Binder design against Rhizopus biogenesis of lysosome-related organelles complex 1 subunit 7

The target is subunit 7 of biogenesis of lysosome-related organelles complex 1 from Rhizopus, possibly just one domain of the protein.

Target sequence: MAESLPQSIQSLFGSVVLEIDQAITSVQVSQKELSQEMDKLTSDLEQFSDIAEPPKLQSCLDKLMESKKRLNSSNALMQQITERVERIQSELLKKYP

The site is helical and draws on two stretches of the target, Leu5 to Val27 and Leu77 to Lys95. Hydrophobic residues such as Ile9, Phe13, Val16, Ile20, Ile81 and Ile88 make up much of it, alongside the charged Glu19, Arg84, Arg87, Glu91 and Lys95. The starting design is an 89-residue minibinder that meets this surface mainly with its helices 1 and 4.

Starting sequence: MLAKLLAKAVNSLLKAAPEIEKMGISDGLKKAIERFRKAMEDGDADEQKKALEEFFEEAEKEAESSSGDDKDFFELTASFLDLVIPLSP

This is the structural model for those sequences.
């Protein structure tokens, strides 16, 4: 007998989940690299701040910290999505190995 | 990037909706799907998220009252909706 209509929809959902997984993984790698560069820049700027006390350098550090907060929030969302992707892919493997 | 992924996920749900409706679903799930379609037409982001949450809840209920392949399908549909909800602003 022909495969049920739900199986074609399952394949459609699976394809979208795979695209999401690939995109999220790529973003997470990029975010990790960006986070490392931001930490390095923060350390360098803090070192210059110890030598001099310019108010404009502190403003740059404040903006960098705010940017890091936004990056961390984005990464937390990506991790939530990753957990859901893993759940769906596990369900699919269990039922359609 | 998230906007493109959300659009693909929503489009897959919109494409799947008429096929889901053909499966003899409960009135609750029918209403949830119609609310979802209307929210997409209206472009109301807050209503879109609420409609997805209702769709998720009704898909879970449908899975509970189903057996075999239907139960597996509605469980997958609910899991997919649970993934889509955090993509919504």
């Amino acid at each position: 007998m022909a495969e049920s209509l739900p199986q074609s929809i399952q394949s459609l959902f699976g394809s979208v989940v795979l695209e999401i997984d690939q995109a999220i993984t790529s973003v997470q790698v990029s975010q990790k690299e960006l986070s490392q560069e931001m930490d390095k820049l923060t350390s360098d700027l803090e070192q210059f701040s110890d030598i001099a006390e310019p108010p404009k350098l502190q403003s740059c550090l404040d903006k960098l910290m705010e940017s890091k907060k936004r990056l961390n929030s984005s990464n937390a969302l990506m991790q939530q999505i990753t957990e859901r992707v893993e759940r769906i892919q596990s369900e699919l493997l269990k039922k359609y190995p | 990037m998230l906007a493109k992924l959300l659009a693909k996920a929503v489009n897959s749900l919109l494409k799947a909706a008429p096929e889901i409706e053909k499966m003899g679903i409960s009135d609750g799930l029918k209403k949830a799907i119609e609310r979802f379609r209307k929210a997409m037409e209206d472009g109301d982001a807050d209503e879109q998220k609420k409609a997805l949450e209702e769709f998720f809840e009704e898909a879970e209920k449908e899975a509970e009252s189903s057996s075999g392949d239907d139960k597996d399908f509605f469980e997958l549909t609910a899991s997919f909706l649970d993934l889509v909800i955090p993509l919504s602003p």

All structures and outcomes here are model predictions, and none has been checked by experiment. Each step makes one or more replacements in the best binder so far, the incumbent, and is compared with it.

Step 1. Ala9 to Leu, in helix 1, is predicted to be strongly deleterious. The alanine only grazes target Val16, and with leucine the model finds no reliable placement for the binder. A light contact need not mean spare room: the longer, branched side chain may not fit between the helices. The starting design remains the incumbent.

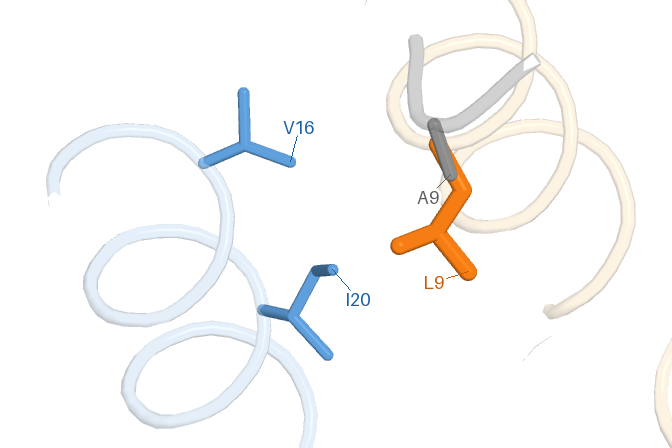
Ala9 to Leu near target Val16 and Ile20, with the old side chain gray, the new one orange and the target's residues blue. In every panel, a dashed line is a polar contact in that particular model; some don't hold up in repeat predictions, and the text doesn't count them.

Step 2. Ile20 to Phe, Glu75 to Val and Pro86 to Asp are together heavily disfavored by the calculation. In the incumbent, binder Ile20 brushes target Ile9, Glu75 forms a salt bridge with target Lys95, and Pro86 rests against target Arg84. Aspartate might seem a natural partner for that arginine, but the variant has no convincing bound arrangement. With bulk added, a charge removed and another introduced, no single cause can be identified.

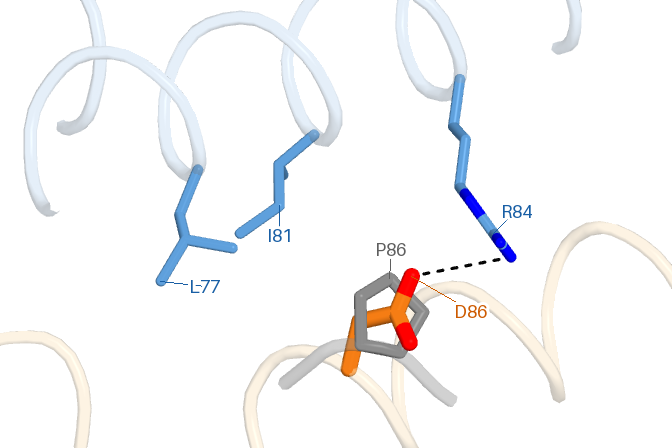
Pro86 to Asp, shown with target Leu77, Ile81 and Arg84.

Step 3. Ser12 to Leu makes the design much less likely to bind, by the model. The helix 1 serine sits against target Leu12 and Phe13. Leucine would match these neighbors chemically, yet the complex is no longer confidently predicted. The likely explanation is that the helices approach closely here and leave space for only a short side chain.

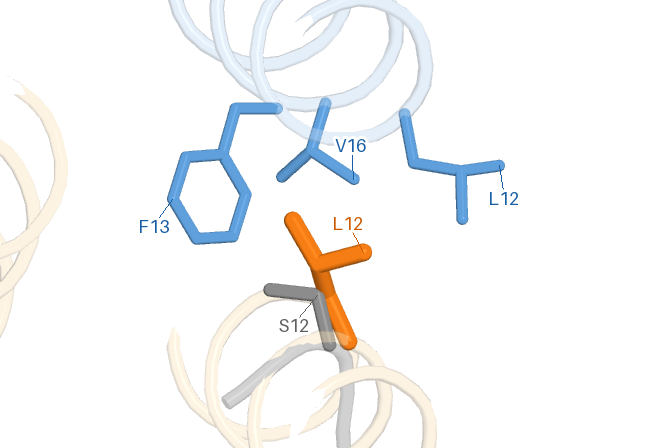
Ser12 to Leu beside target Leu12, Phe13 and Val16.

Step 4. Met1 to Phe is predicted to weaken binding sharply. The methionine lies in the loop ahead of helix 1 and contacts target Ala23 and Val27, while the phenylalanine variant cannot be placed with confidence. A flexible chain may adapt to this patch better than a rigid ring, though the contacts do not explain so large an effect from a terminal residue.

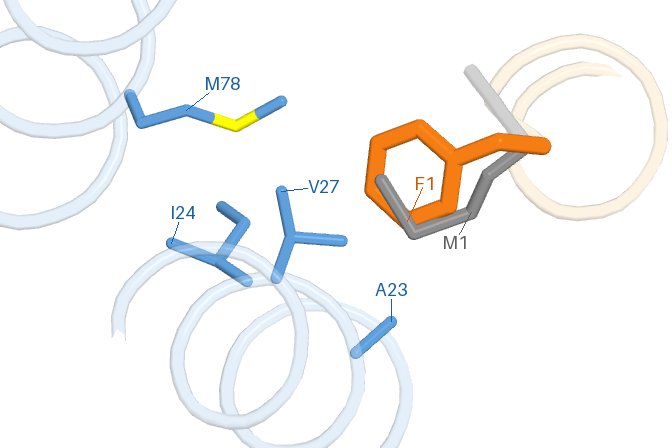
Met1 to Phe, with target Ala23, Ile24, Val27 and Met78.

Step 5. The calculation strongly disfavors the combination of Glu19 to Lys, Phe80 to Ile and Pro86 to His. Before the change, binder Glu19 lies along target Leu5 and Ile9, Phe80 nestles against target Phe13, Val16 and Val17, and Pro86 touches target Arg84. Afterwards no dependable complex emerges. Losing an aromatic ring from the hydrophobic middle of the site is a plausible cause, but this step cannot separate it from the other replacements.

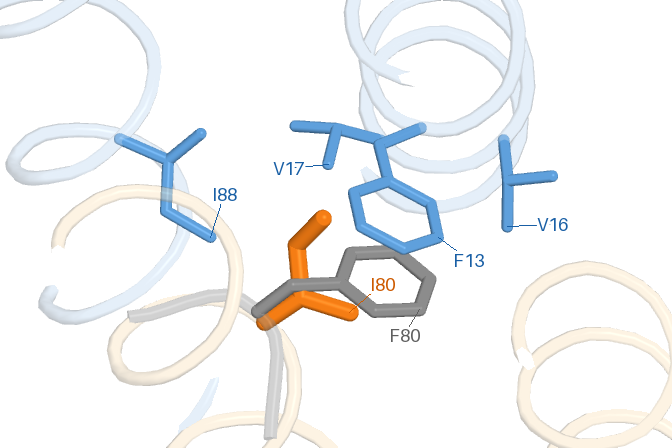
Phe80 to Ile among target Phe13, Val16, Val17 and Ile88, with the variant laid onto the earlier design's pose.

Step 6. Ser12 to Trp, Ile20 to Tyr and Glu75 to Asp are predicted to be severely deleterious as a set. The model loses its confident placement of the binder, in which Ser12 meets target Leu12 and Phe13, Ile20 skims target Ile9, and Glu75 pairs with target Lys95. Aspartate keeps the charge but has less reach. Tryptophan is bulkier still than the leucine of step 3, so crowding at binder position 12 is a reasonable suspicion, although it is not isolated here.

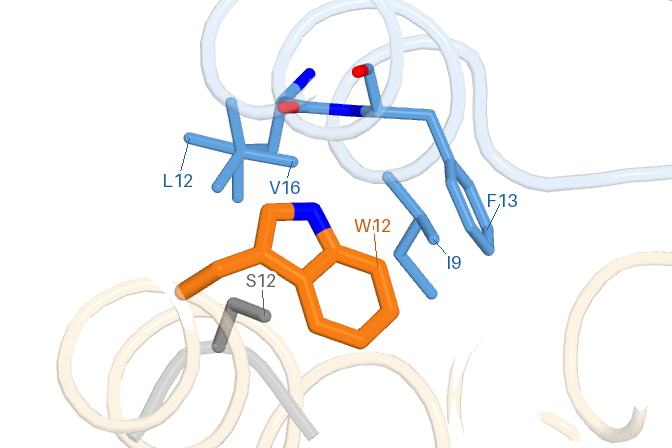
Ser12 to Trp, with target Ile9, Leu12, Phe13 and Val16.

Step 7. With Leu13 to Gly, Glu19 to Ser and Thr77 to Val, the model finds binding far less likely. Binder Leu13 and Thr77 both contact target Phe13 in the incumbent, and Glu19 covers target Leu5 and Ile9. The variant yields no trustworthy complex. Glycine and serine both remove packing surface, and glycine tends to destabilize helices, whereas valine keeps roughly the shape of threonine. Their separate effects are unknown.

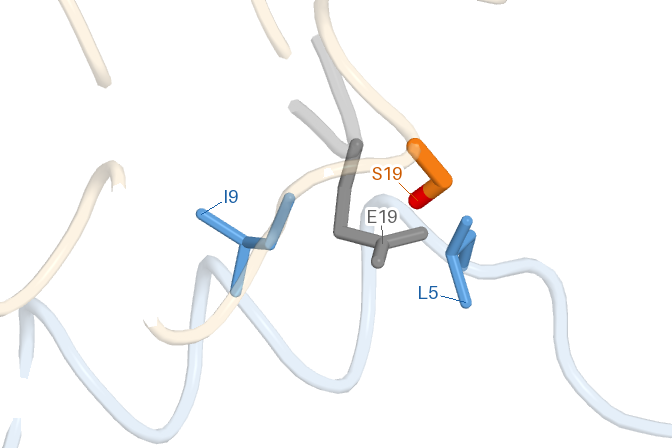
Glu19 to Ser near target Leu5 and Ile9, with the variant superimposed on the earlier design's pose.

Step 8. Asp72 to Tyr, Ser79 to Ala and Leu87 to Tyr, all in helix 4, are predicted to weaken binding greatly. Asp72 forms a salt bridge with target Lys95, Ser79 touches target Ile88 and hydrogen-bonds to target Glu91, and Leu87 leans on target Ile81. The replacements remove those polar partners and add large rings, and the model cannot settle on a complex. Either kind of change could contribute.

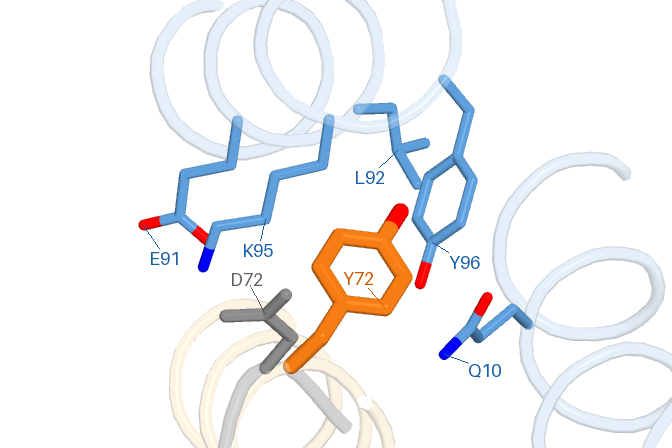
Asp72 to Tyr with target Gln10, Glu91, Leu92, Lys95 and Tyr96, the variant overlaid on the earlier design's pose.

Step 9. Phe80 to Ile, this time alone, is strongly disfavored by the calculation. The ring's packing against target Phe13, Val16 and Val17 gives way to an uncertain placement of the whole binder, so this replacement would have been enough to account for step 5. Hydrophobicity alone evidently does not suffice. Isoleucine is shorter and branches near the backbone, and it probably cannot fill the space of a broad, flat ring.

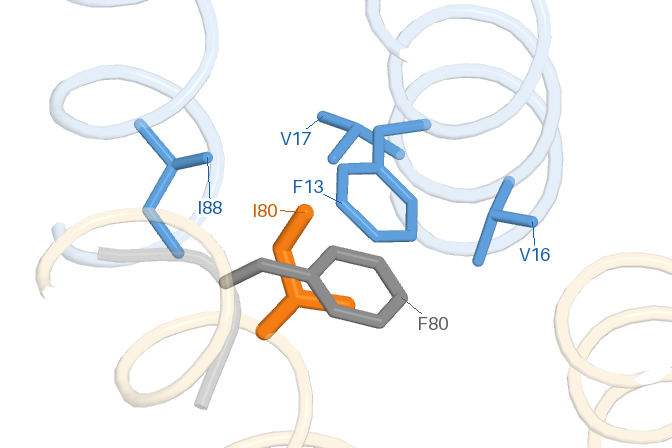
Phe80 to Ile, shown with target Phe13, Val16, Val17 and Ile88.

Step 10. Ser12 to Ala, Glu75 to Thr and Ser79 to Asn are together predicted to be beneficial. Ala12 keeps the contacts with target Leu12 and Phe13, offering a small, nonpolar side chain that suits a helix. Asn79 retains the hydrogen bond to target Glu91 and the contact with target Ile88, and also reaches target Arg87. Thr75 gives up the salt bridge with target Lys95 and only brushes target Glu91, while binder Leu87 loosens from target Ile81. That salt bridge is therefore dispensable in this setting, though no one replacement can claim the gain. All three are carried into the new incumbent.

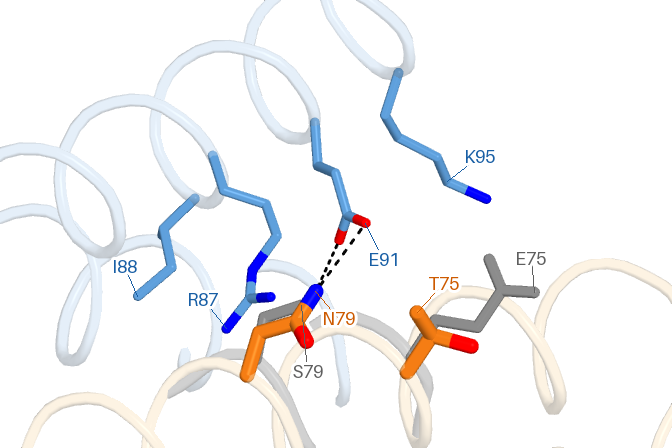
Ser79 to Asn and Glu75 to Thr, with target Arg87, Ile88, Glu91 and Lys95.

Step 11. Met1 to Leu, Lys8 to Arg and Asp82 to Asn are predicted to weaken binding substantially. Most contacts survive: Leu1 still touches target Val27, and Arg8 keeps the salt bridge with target Glu19. Asn82 still packs against and hydrogen-bonds to target Arg84, but being neutral it forfeits the salt bridges to target Arg84 and Arg87. This is the clearest difference, and it suggests that the arginines prefer an acid, although the other replacements may share responsibility.

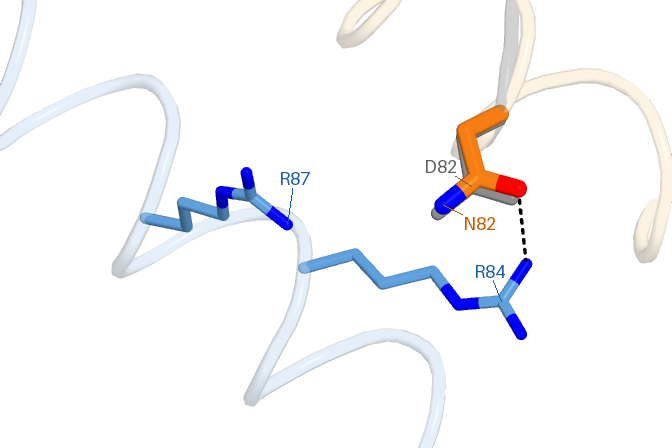
Asp82 to Asn beside target Arg84 and Arg87.

Step 12. Leu13 to Ser, Leu76 to Phe and Asp82 to Met leave the design much less likely to bind, by the model. In the incumbent, binder Leu13 contacts target Phe13, Leu76 fits among target Gln10, Phe13 and Leu92, and Asp82 pairs with target Arg84 and Arg87. No reliable complex remains. Reduced cover for target Phe13, crowding by the new ring and loss of the acid are all possible reasons.

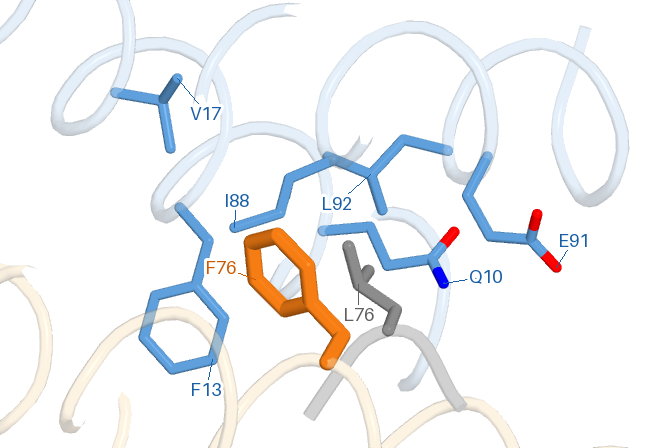
Leu76 to Phe among target Gln10, Phe13, Val17, Ile88, Glu91 and Leu92.

Step 13. A large deleterious effect is predicted for Ala9 to Asn, Ala12 to Val and Asp69 to Val. Ala9 lies just within reach of target Val16, Ala12 meets target Leu12 and Phe13, and Asp69 forms a salt bridge with target Lys95 in the incumbent. The variant has no well-defined placement. A polar amide facing hydrophobic surface and a branched residue at position 12 both look ill suited, but neither is tested apart from the lost charge.

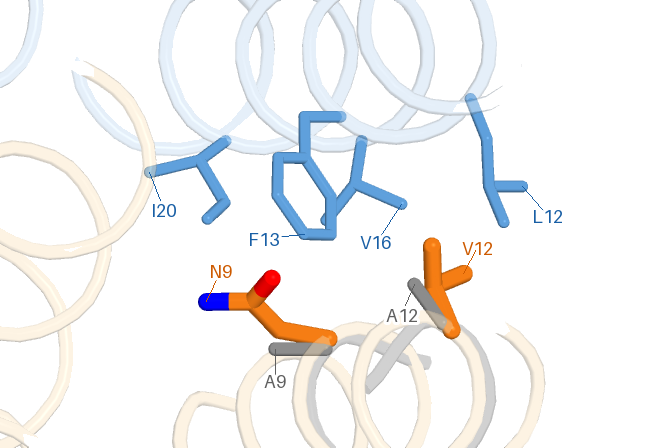
Ala12 to Val and Ala9 to Asn near target Leu12, Phe13, Val16 and Ile20, with the variant laid onto the earlier design's pose.

Step 14. Asn79 to Tyr, Leu83 to Phe and Leu87 to Asp are markedly disfavored by the calculation. Asn79 hydrogen-bonds to target Glu91, Leu83 is surrounded by target Ile20, Arg84, Val85 and Ile88, and Leu87 lightly touches target Ile20 and Ile81. After the replacements the model cannot position the binder convincingly. The rings may overfill occupied space, and the aspartate brings a charge toward hydrophobic side chains.

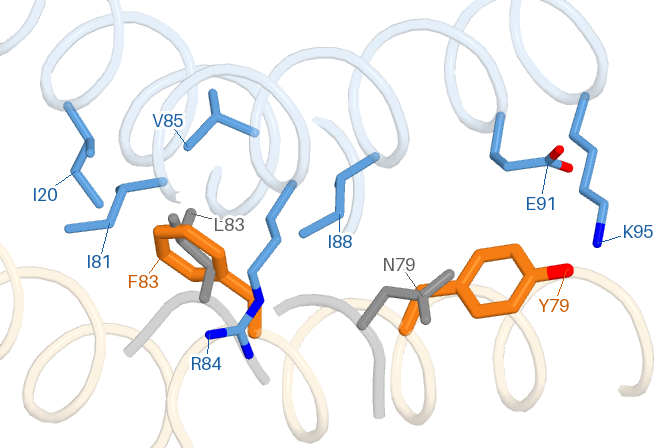
Leu83 to Phe and Asn79 to Tyr, with target Ile20, Ile81, Arg84, Val85, Ile88, Glu91 and Lys95.

Step 15. Pro86 to Phe is predicted to strengthen binding. Near the end of helix 4, the proline now makes only glancing contact with target Leu77 and Arg84, whereas phenylalanine packs against target Gln80, Ile81 and Arg84. Binder Leu87 also regains target Ile81. In exchange, Leu83 leaves target Ile20, and Asp82 loses its packing and backbone hydrogen bond with target Arg84 while keeping its salt bridges. The ring apparently covers surface that proline leaves unused. Aspartate and histidine appeared here only alongside other replacements, so their own effects remain unknown. Phe86 joins the incumbent.

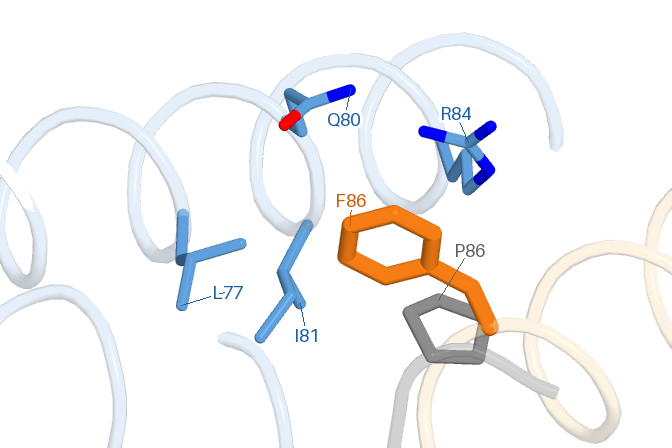
Pro86 to Phe, with target Leu77, Gln80, Ile81 and Arg84.

Step 16. Ala16 to Tyr is predicted to be highly deleterious. The helix 1 alanine sits against target Ile9 and Phe13. Tyrosine keeps target Ile9 and reaches target Leu5 and Leu12, but no longer meets target Phe13. Binder Leu13 also loses target Phe13, and binder Glu19 loses target Ile9. The large ring seems to displace helix 1, gaining peripheral contacts at the expense of central ones.

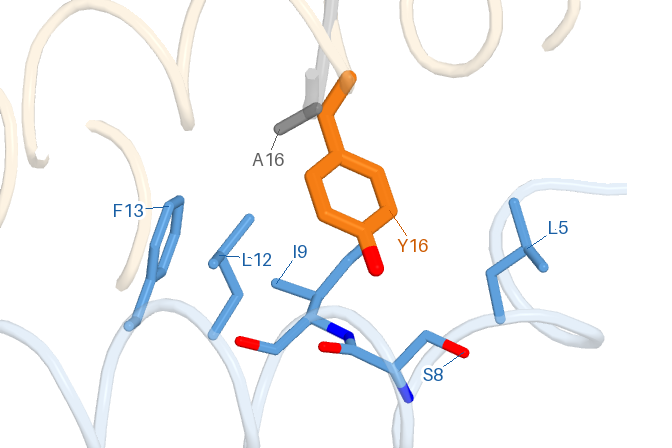
Ala16 to Tyr near target Leu5, Ser8, Ile9, Leu12 and Phe13.

Step 17. Ala9 to Pro, Lys15 to Ile and Asp69 to Glu are jointly favored by the calculation. Pro9 packs against target Val16 and Ile20, where alanine only grazed Val16. Proline usually strains a helix, but its compact nonpolar ring may fit where the longer leucine of step 1 seemingly does not. Ile15 keeps the contact with target Leu12 using a fully hydrophobic side chain. Glu69 only skims target Lys95, and the salt bridges to that lysine from binder positions 69 and 72 disappear.

Elsewhere, binder Leu2 gains target Leu77, Thr75 gains target Glu91 and Phe80 gains target Ile88, while binder Leu5 leaves target Glu19 and Ile20. Better packing may outweigh the lost charge pairs, but the credit belongs to the set, which is carried forward whole.

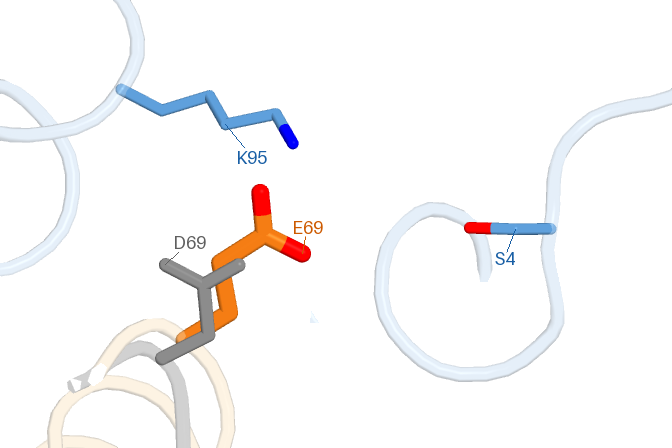
Asp69 to Glu, with target Ser4 and Lys95.

Step 18. Glu21 to Leu, Lys22 to Glu and Thr77 to Val are predicted to be about neutral. Binder positions 21 and 22 make no lasting target contact before or after, and valine brushes target Phe13 just as threonine does. Binder Leu13 loses its contact with target Phe13 without an evident penalty. The tolerance of Val77 suggests that the other replacements mattered more in step 7. The incumbent is retained.

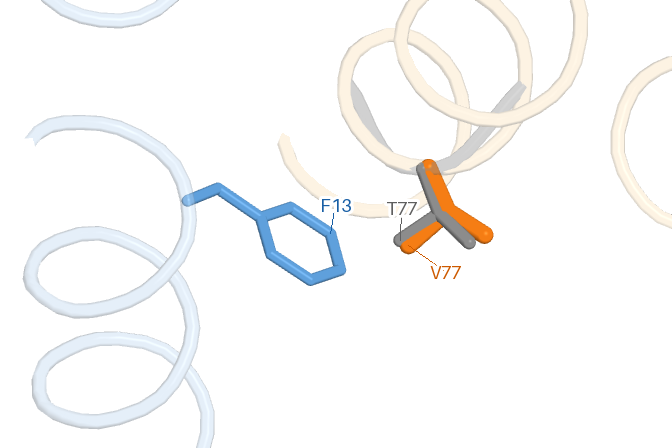
Thr77 to Val beside target Phe13.

Step 19. Asp70 to Glu leaves the design about as likely to bind, by the model. Neither residue engages the target consistently from this position in helix 4, and the charge is preserved, so little change is expected. The replacement is not kept.

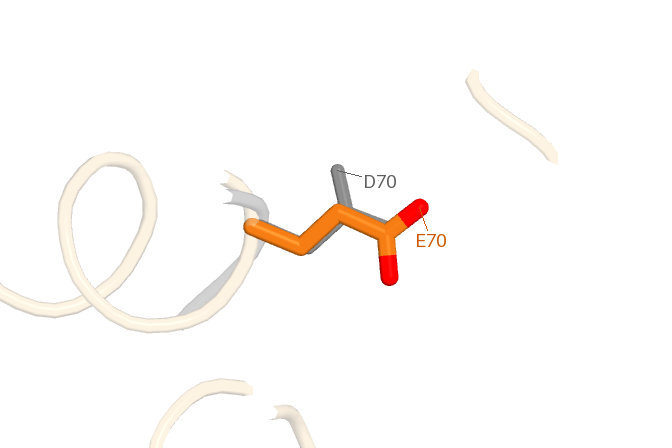
Asp70 to Glu, with no target residue near enough to be drawn.

The best design is the one from step 17. It differs from the start by Ala9 to Pro, Ser12 to Ala, Lys15 to Ile, Asp69 to Glu, Glu75 to Thr, Ser79 to Asn and Pro86 to Phe. The calculation favors it over the starting design by a wide margin and is confident of its interface.

Final sequence: MLAKLLAKPVNALLIAAPEIEKMGISDGLKKAIERFRKAMEDGDADEQKKALEEFFEEAEKEAESSSGEDKDFFTLTANFLDLVIFLSP

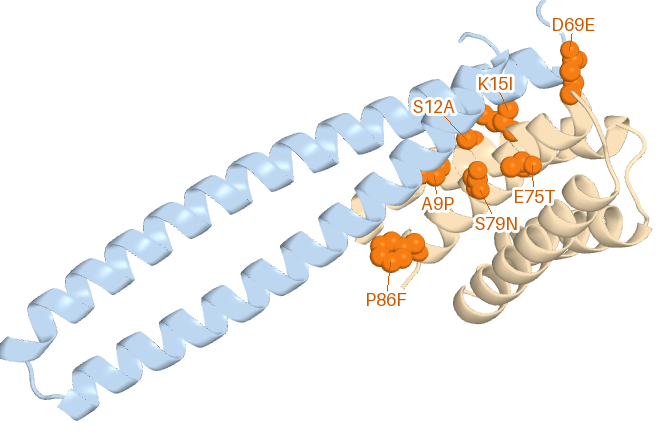
The whole final complex, with the target pale blue, the binder pale orange and the side chains that differ from the start as orange spheres.

The predictions favor a binder that fits closely around target Phe13 and its hydrophobic neighbors. On helix 4, that means an aromatic ring at position 80, against target Phe13, Val16, Val17 and Ile88, and another at position 86, against target Leu77, Gln80, Ile81 and Arg84. Binder Phe73, Leu76, Leu83 and Leu87 complete this face, though none is tested alone. On helix 1, the predictions favor compact side chains: alanine at positions 12 and 16, and proline at position 9, the last supported only in combination.

Among the polar contacts, the favored design keeps binder Asp82 opposite target Arg84 and Arg87, and Lys8 opposite target Glu19. Salt bridges to target Lys95 appear expendable, and binder Asp72 ends up near the like-charged target Glu91, a possible liability. The calculation argues most clearly against long or bulky side chains at binder positions 9, 12 and 16, phenylalanine in place of Met1, and isoleucine in place of Phe80. Less directly, it cautions against neutralizing Asp82 or shrinking Leu13.